# Side-chain swaps in an antibody Fv modeled against a TerB family protein

The starting design was an antibody Fv that sat across several helices and adjoining loops of a TerB family tellurite resistance protein from Flavobacteriaceae.

Target sequence: MENTALNTTLFENLGKVFYAIANADRNLHENEIARLKAEIEKYWKPIFAEAPYSMAYYIWHAFERCRSNKLAADKAFEEFALYFEQEPGPFTAEIRQLILDTANAIAAAYADKNKSELILLAKLQLLLK

Starting design: VH: QVQLVQSGAEVKKPGASVKVSCKASGYSYIFNLIHWVRQAPGQGLEWIGKINLESGKAHFNQKFEDRATLTVDRSTSTVYMELSSLRSEDTAVYYCAKQSLNSLGYWGQGTTVTVSS VL: DIQMTQSPSSLSASVGDRVTITCRTSGNVDIYLAWYQQKPGKAPKLLIYNVKRLRDAVPSRFSGSGSGTDYTLTISSLQPEDFATYYCQHSGELPWTFGGGTKVEIK

All structures were modeled, so every effect on binding should be read as a prediction. Numbering is sequential along each chain; binder residues carry VH or VL, and unprefixed residues belong to the target.

VH I30, VH F31 and VH L101 covered a hydrophobic patch formed by I47, F48, P90 and I95. Around it, salt bridges joined VH K50 to E50, VL D30 to K42, VL R53 to D101 and VL R55 to E94.

## VH I30Y and VH L101Y

Tyrosines replaced VH I30, which lay against F48, P90 and I95, and VH L101, which met I47, E94 and I95. The variant ranked lower than the start. VH Y30 hydrogen-bonded to the P90 backbone, but VH Y101 lost I47 and I95, and VH F31 lost F48 and I95. The rings may have crowded the patch.

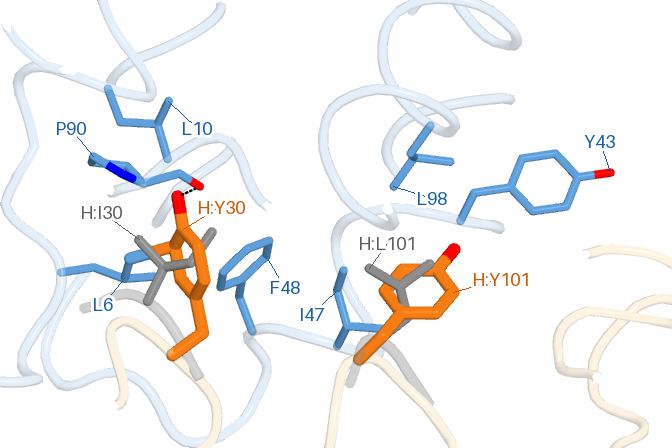
VH I30Y and VH L101Y near I47, F48 and P90, with old side chains gray, new ones orange and target residues blue. Dashes in these pictures mark polar contacts in a single prediction; some don't hold up in repeat predictions, and the text doesn't count them.

## VH E54D and VL D56E

VH E54, which grazed N3, was shortened, while VL D56, which grazed A93, was lengthened. The calculation favored the pair, making it the current lead. VH D54 hydrogen-bonded to N3 and VL E56 settled against A93. With charges unchanged, better-matched reach at either site was the likely reason.

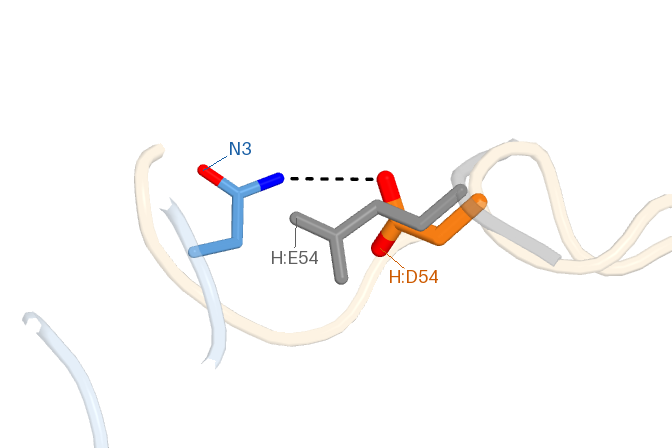
VH E54D beside N3.

## VH F31I and VH L33N

In CDR-H1, isoleucine replaced VH F31, then resting on F48, and asparagine replaced VH L33, which scarcely reached E50. This variant ranked higher and became the current lead. VH I31 contacted both I47 and F48, VH N33 hydrogen-bonded to E50, and CDR-H2 closed against E50 and P52. An amide plausibly suited the carboxylate better than leucine had, although neither swap was tested alone.

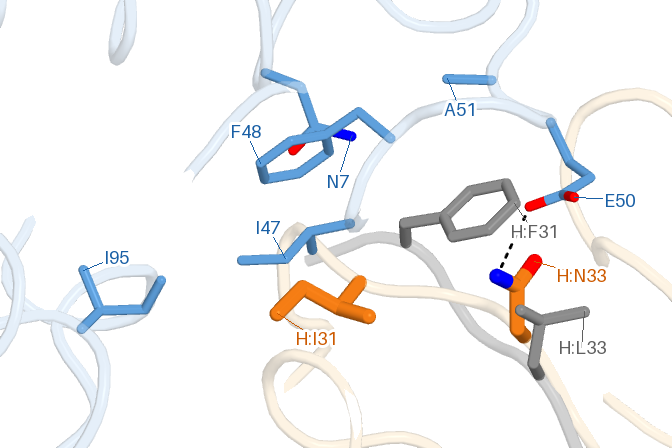
VH F31I and VH L33N with I47, F48 and E50.

## VH S100G, VH L101W and VL R55M

Before these swaps, VH S100 brushed E94, VH L101 lay among I47, E94, I95 and L98, and VL R55 formed a salt bridge with E94. The combination was strongly disfavored. The pose shifted, and tryptophan made hydrogen bonds to the Y43 backbone and E94 but gave up leucine's hydrophobic partners. That loss, with methionine's inability to pair with a charge, probably outweighed the new bonds.

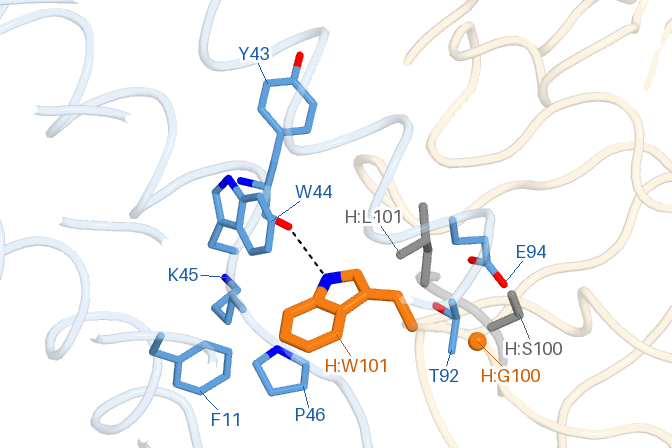
VH L101W and VH S100G near Y43, W44 and E94.

## VH S55T, VH S100F and VH N102F

Threonine replaced VH S55, which bonded to the E50 backbone and touched P52. Phenylalanines replaced VH S100, loosely beside E94, and VH N102, loosely beside Y43, P46 and I47. The variant ranked far lower. Both rings found contacts in a shifted pose, but VH T55 had no stable partner and VH I30 lost L10 and P90. Accommodating the added bulk may have displaced existing anchors.

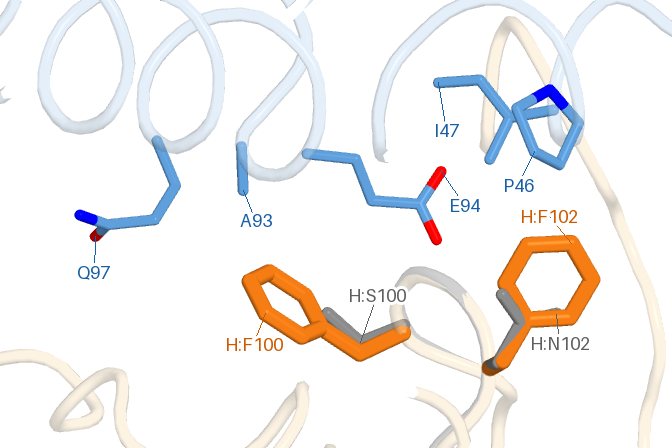
VH S100F and VH N102F near P46, I47 and E94, with the old binder laid onto the new pose.

## VH K50R, VH H59Y and VL N50R

These swaps altered VH K50 and VH H59, both against E50, and VL N50, at the fringe of Y43. The calculation disfavored them. VH R50 preserved the lysine's salt bridge and VH Y59 still touched E50, while VL R50 remained peripheral. Contacts with P90, K42 and P46 lapsed elsewhere, so the larger residues apparently disturbed the fit while adding little.

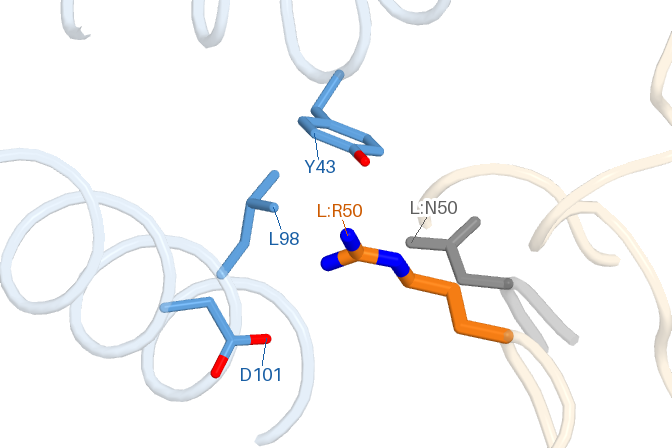
VL N50R with Y43, L98 and D101.

## VH S55R and VL R55Y

Arginine took the place of VH S55, the partner of the E50 backbone, and tyrosine that of VL R55, the partner of E94. The result ranked below the current lead. The new residues touched P52 and E94, respectively, but the hydrogen bond and salt bridge were gone, suggesting that simple contact could not replace polar pairing.

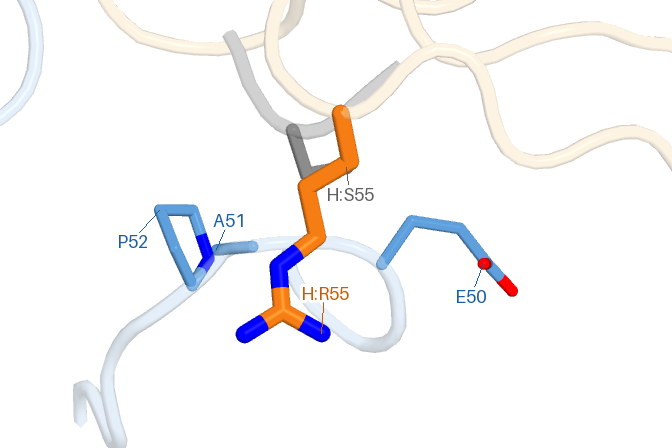
VH S55R beside E50, A51 and P52.

## VH I30F, VH N52Y and VH Y106S

Before this variant, VH I30 contacted N7, L10, F48 and P90, VH N52 met E50, and VH Y106 skimmed T92 and E94. The swaps were disfavored by the calculation. VH F30 reached F11 and I95, VH Y52 added A51, and VH S106 had no lasting contact. VH D54 and VH S55 lost their hold on the E50–P52 loop, perhaps pushed away by the neighboring tyrosine.

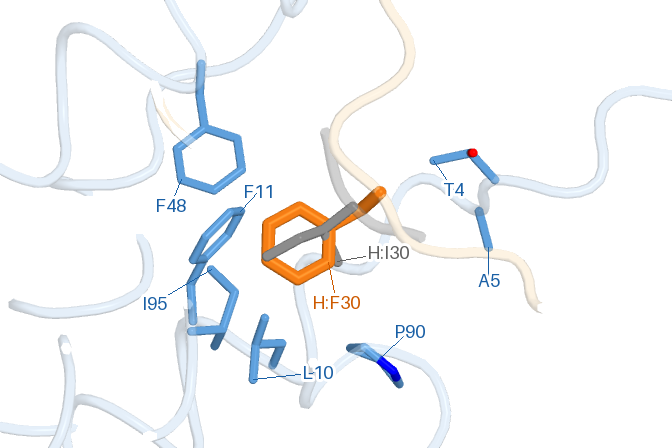
VH I30F among L10, F11, F48 and I95.

## VH I31L and VL I31L

Leucine replaced both VH I31, on I47 and F48, and VL I31, on K42 and Y43. This variant ranked far lower. VH L31 kept both partners, whereas VL L31 lost K42 and VL Y32 lost P46. These modest changes did not explain so large a drop.

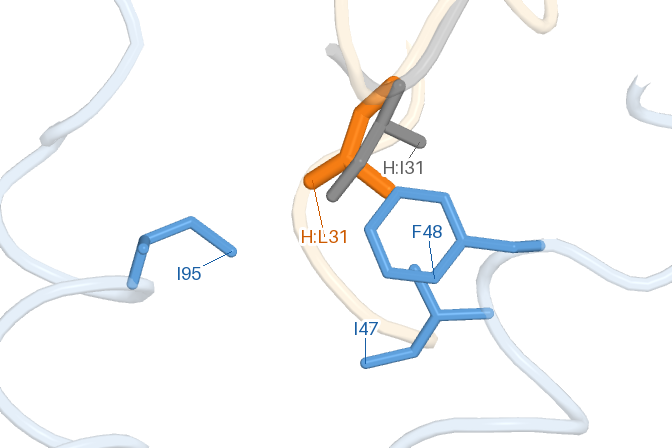
VH I31L with I47, F48 and I95.

## VH N33Y and VH Y106K

VH N33, hydrogen-bonded to E50, became tyrosine, and VH Y106, marginal to T92 and E94, became lysine. The calculation strongly disfavored the pair. VH Y33 still bonded to E50, and VH K106 found no stable partner. The CDR-H2 packing gained earlier against E50 and P52 disappeared, possibly because the ring needed more room than the amide.

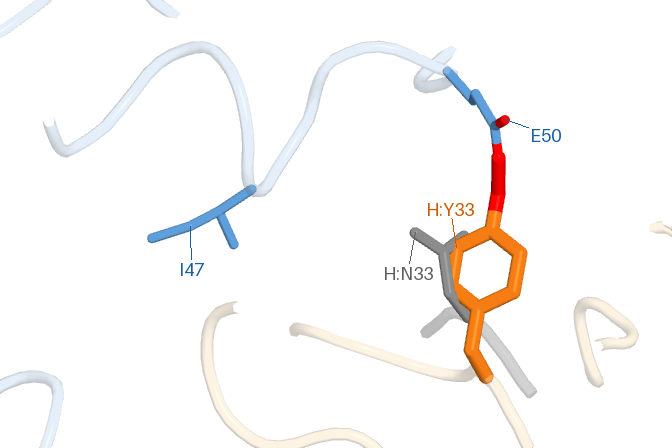
VH N33Y beside I47 and E50.

## VH I30T, VH K57V and VL R55K

The residues exchanged here were VH I30 in the hydrophobic patch, VH K57 against E50, and VL R55, paired with E94. The variant ranked lower. VL K55 retained the salt bridge and VH V57 still met E50, while VH T30 gained a backbone hydrogen bond to N7 but lost F48. Reduced hydrophobic contact, or less positive charge near E50, could have been responsible.

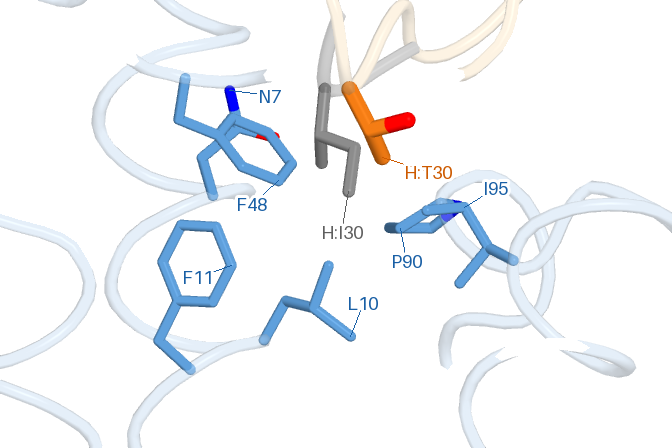
VH I30T near N7, L10, F48 and P90.

## VH I31M, VH D54E and VL E56K

This variant revisited VH I31, on I47 and F48, VH D54, now on P52, and VL E56, on A93. It ranked far below the current lead. VH M31 added I95 and VH E54 bonded to T4, but VL K56 left A93 and VH K57 left E50. Greater side-chain flexibility may have contributed, though the contacts left the size of the drop unexplained.

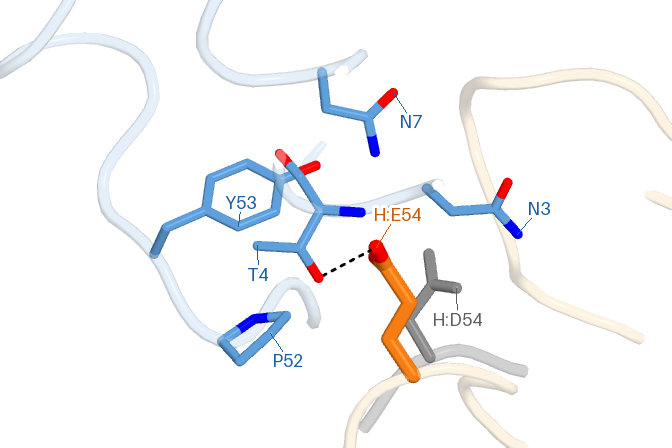
VH D54E with N3, T4 and P52.

## VH Y29T, VH I30P and VH N102Y

VH Y29 had rested on T92, VH I30 on N7, L10, F48 and P90, and VH N102 only lightly on Y43, P46 and I47. Swapping all three was favored, and the variant became the current lead. VH T29 kept T92, while VH P30 added I95 and a backbone hydrogen bond to N7. VH Y102 lay against I47 and bonded to the Y43 backbone, and VH Y27 bonded to the G89 backbone. Compact nonpolar packing and the new bonds together probably offset lost VL packing against K42 and P46.

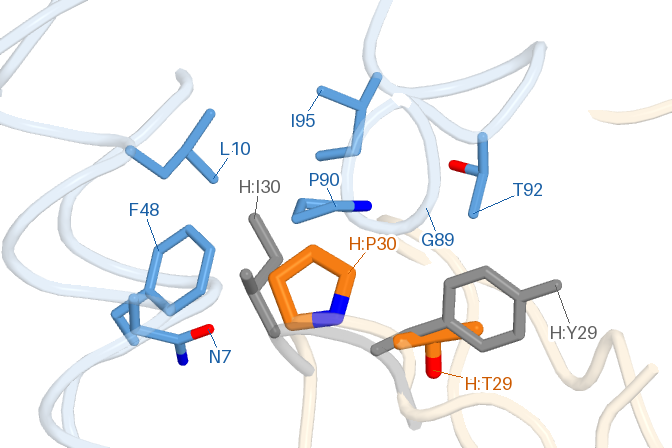
VH I30P and VH Y29T among N7, F48, P90 and T92.

## VH S100G and VL R55S

Two neighbors of E94 were shortened: VH S100, which grazed it, and VL R55, which paired with its charge. The calculation disfavored the change. VH G100 stayed marginal, VL S55 lost contact, and VL E56 left A93. A new hydrogen bond from VH S103 to E94 seemingly could not make up for the salt bridge.

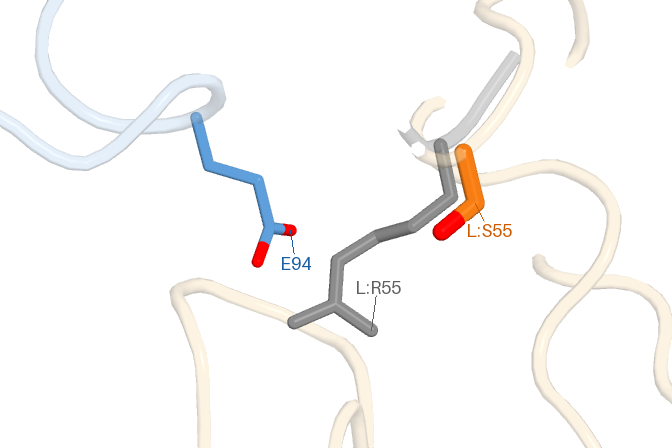
VL R55S beside E94.

## VH K50R and VH D54W

Arginine replaced VH K50, salt-bridged to E50, and tryptophan replaced VH D54, next to P52. This variant ranked lower. VH W54 spread over N3, T4, N7, P52 and Y53, and VH R50 kept the bridge, but VH N33 lost its bond to E50. As in the earlier VH K50R variant, the bulkier cation may have unsettled other contacts.

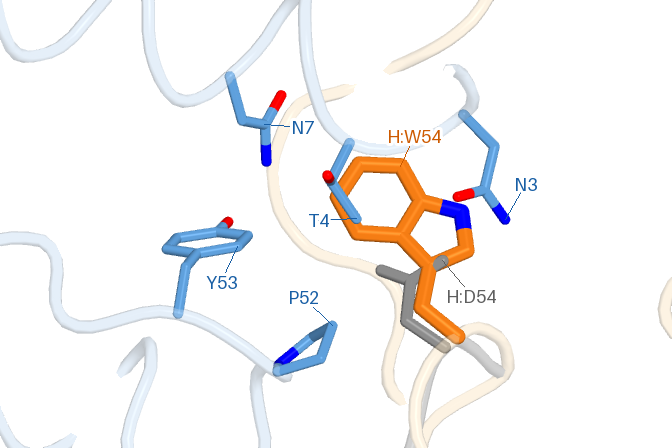
VH D54W with N3, T4, N7, P52 and Y53.

## The final design and what the target favors

The best design carried VH Y29T, VH I30P, VH F31I, VH L33N, VH E54D, VH N102Y and VL D56E. It ranked far higher than the start, and its interface was predicted with confidence.

Final design: VH: QVQLVQSGAEVKKPGASVKVSCKASGYSTPINNIHWVRQAPGQGLEWIGKINLDSGKAHFNQKFEDRATLTVDRSTSTVYMELSSLRSEDTAVYYCAKQSLYSLGYWGQGTTVTVSS VL: DIQMTQSPSSLSASVGDRVTITCRTSGNVDIYLAWYQQKPGKAPKLLIYNVKRLREAVPSRFSGSGSGTDYTLTISSLQPEDFATYYCQHSGELPWTFGGGTKVEIK

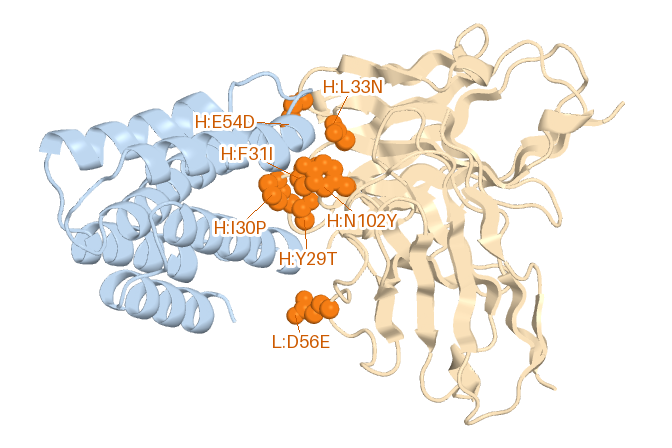
The final complex, with the target pale blue, the binder pale orange and side chains that differ from the start as orange spheres.

Because swaps always came in groups, preferences at single positions remain inferences. On the hydrophobic patch, the predictions favored nonaromatic, nonpolar residues: VH P30, VH I31 and VH L101. At its edge they favored VH Y102, whose side chain offers both a ring and a hydrogen-bond donor. The E50–P52 loop was best served by the small polar residues VH N33, VH N52, VH D54 and VH S55, with VH K50 supplying the countercharge. VL R55, VL R53 and VL D30 maintained salt bridges to E94, D101 and K42, and VL E56 reached A93.

The predictions argued against aromatic rings at VH positions 30 and 101, added bulk around E50 and P52, and any tested replacement of VL R55. Extra contacts at one residue tended not to help when its neighbors lost theirs.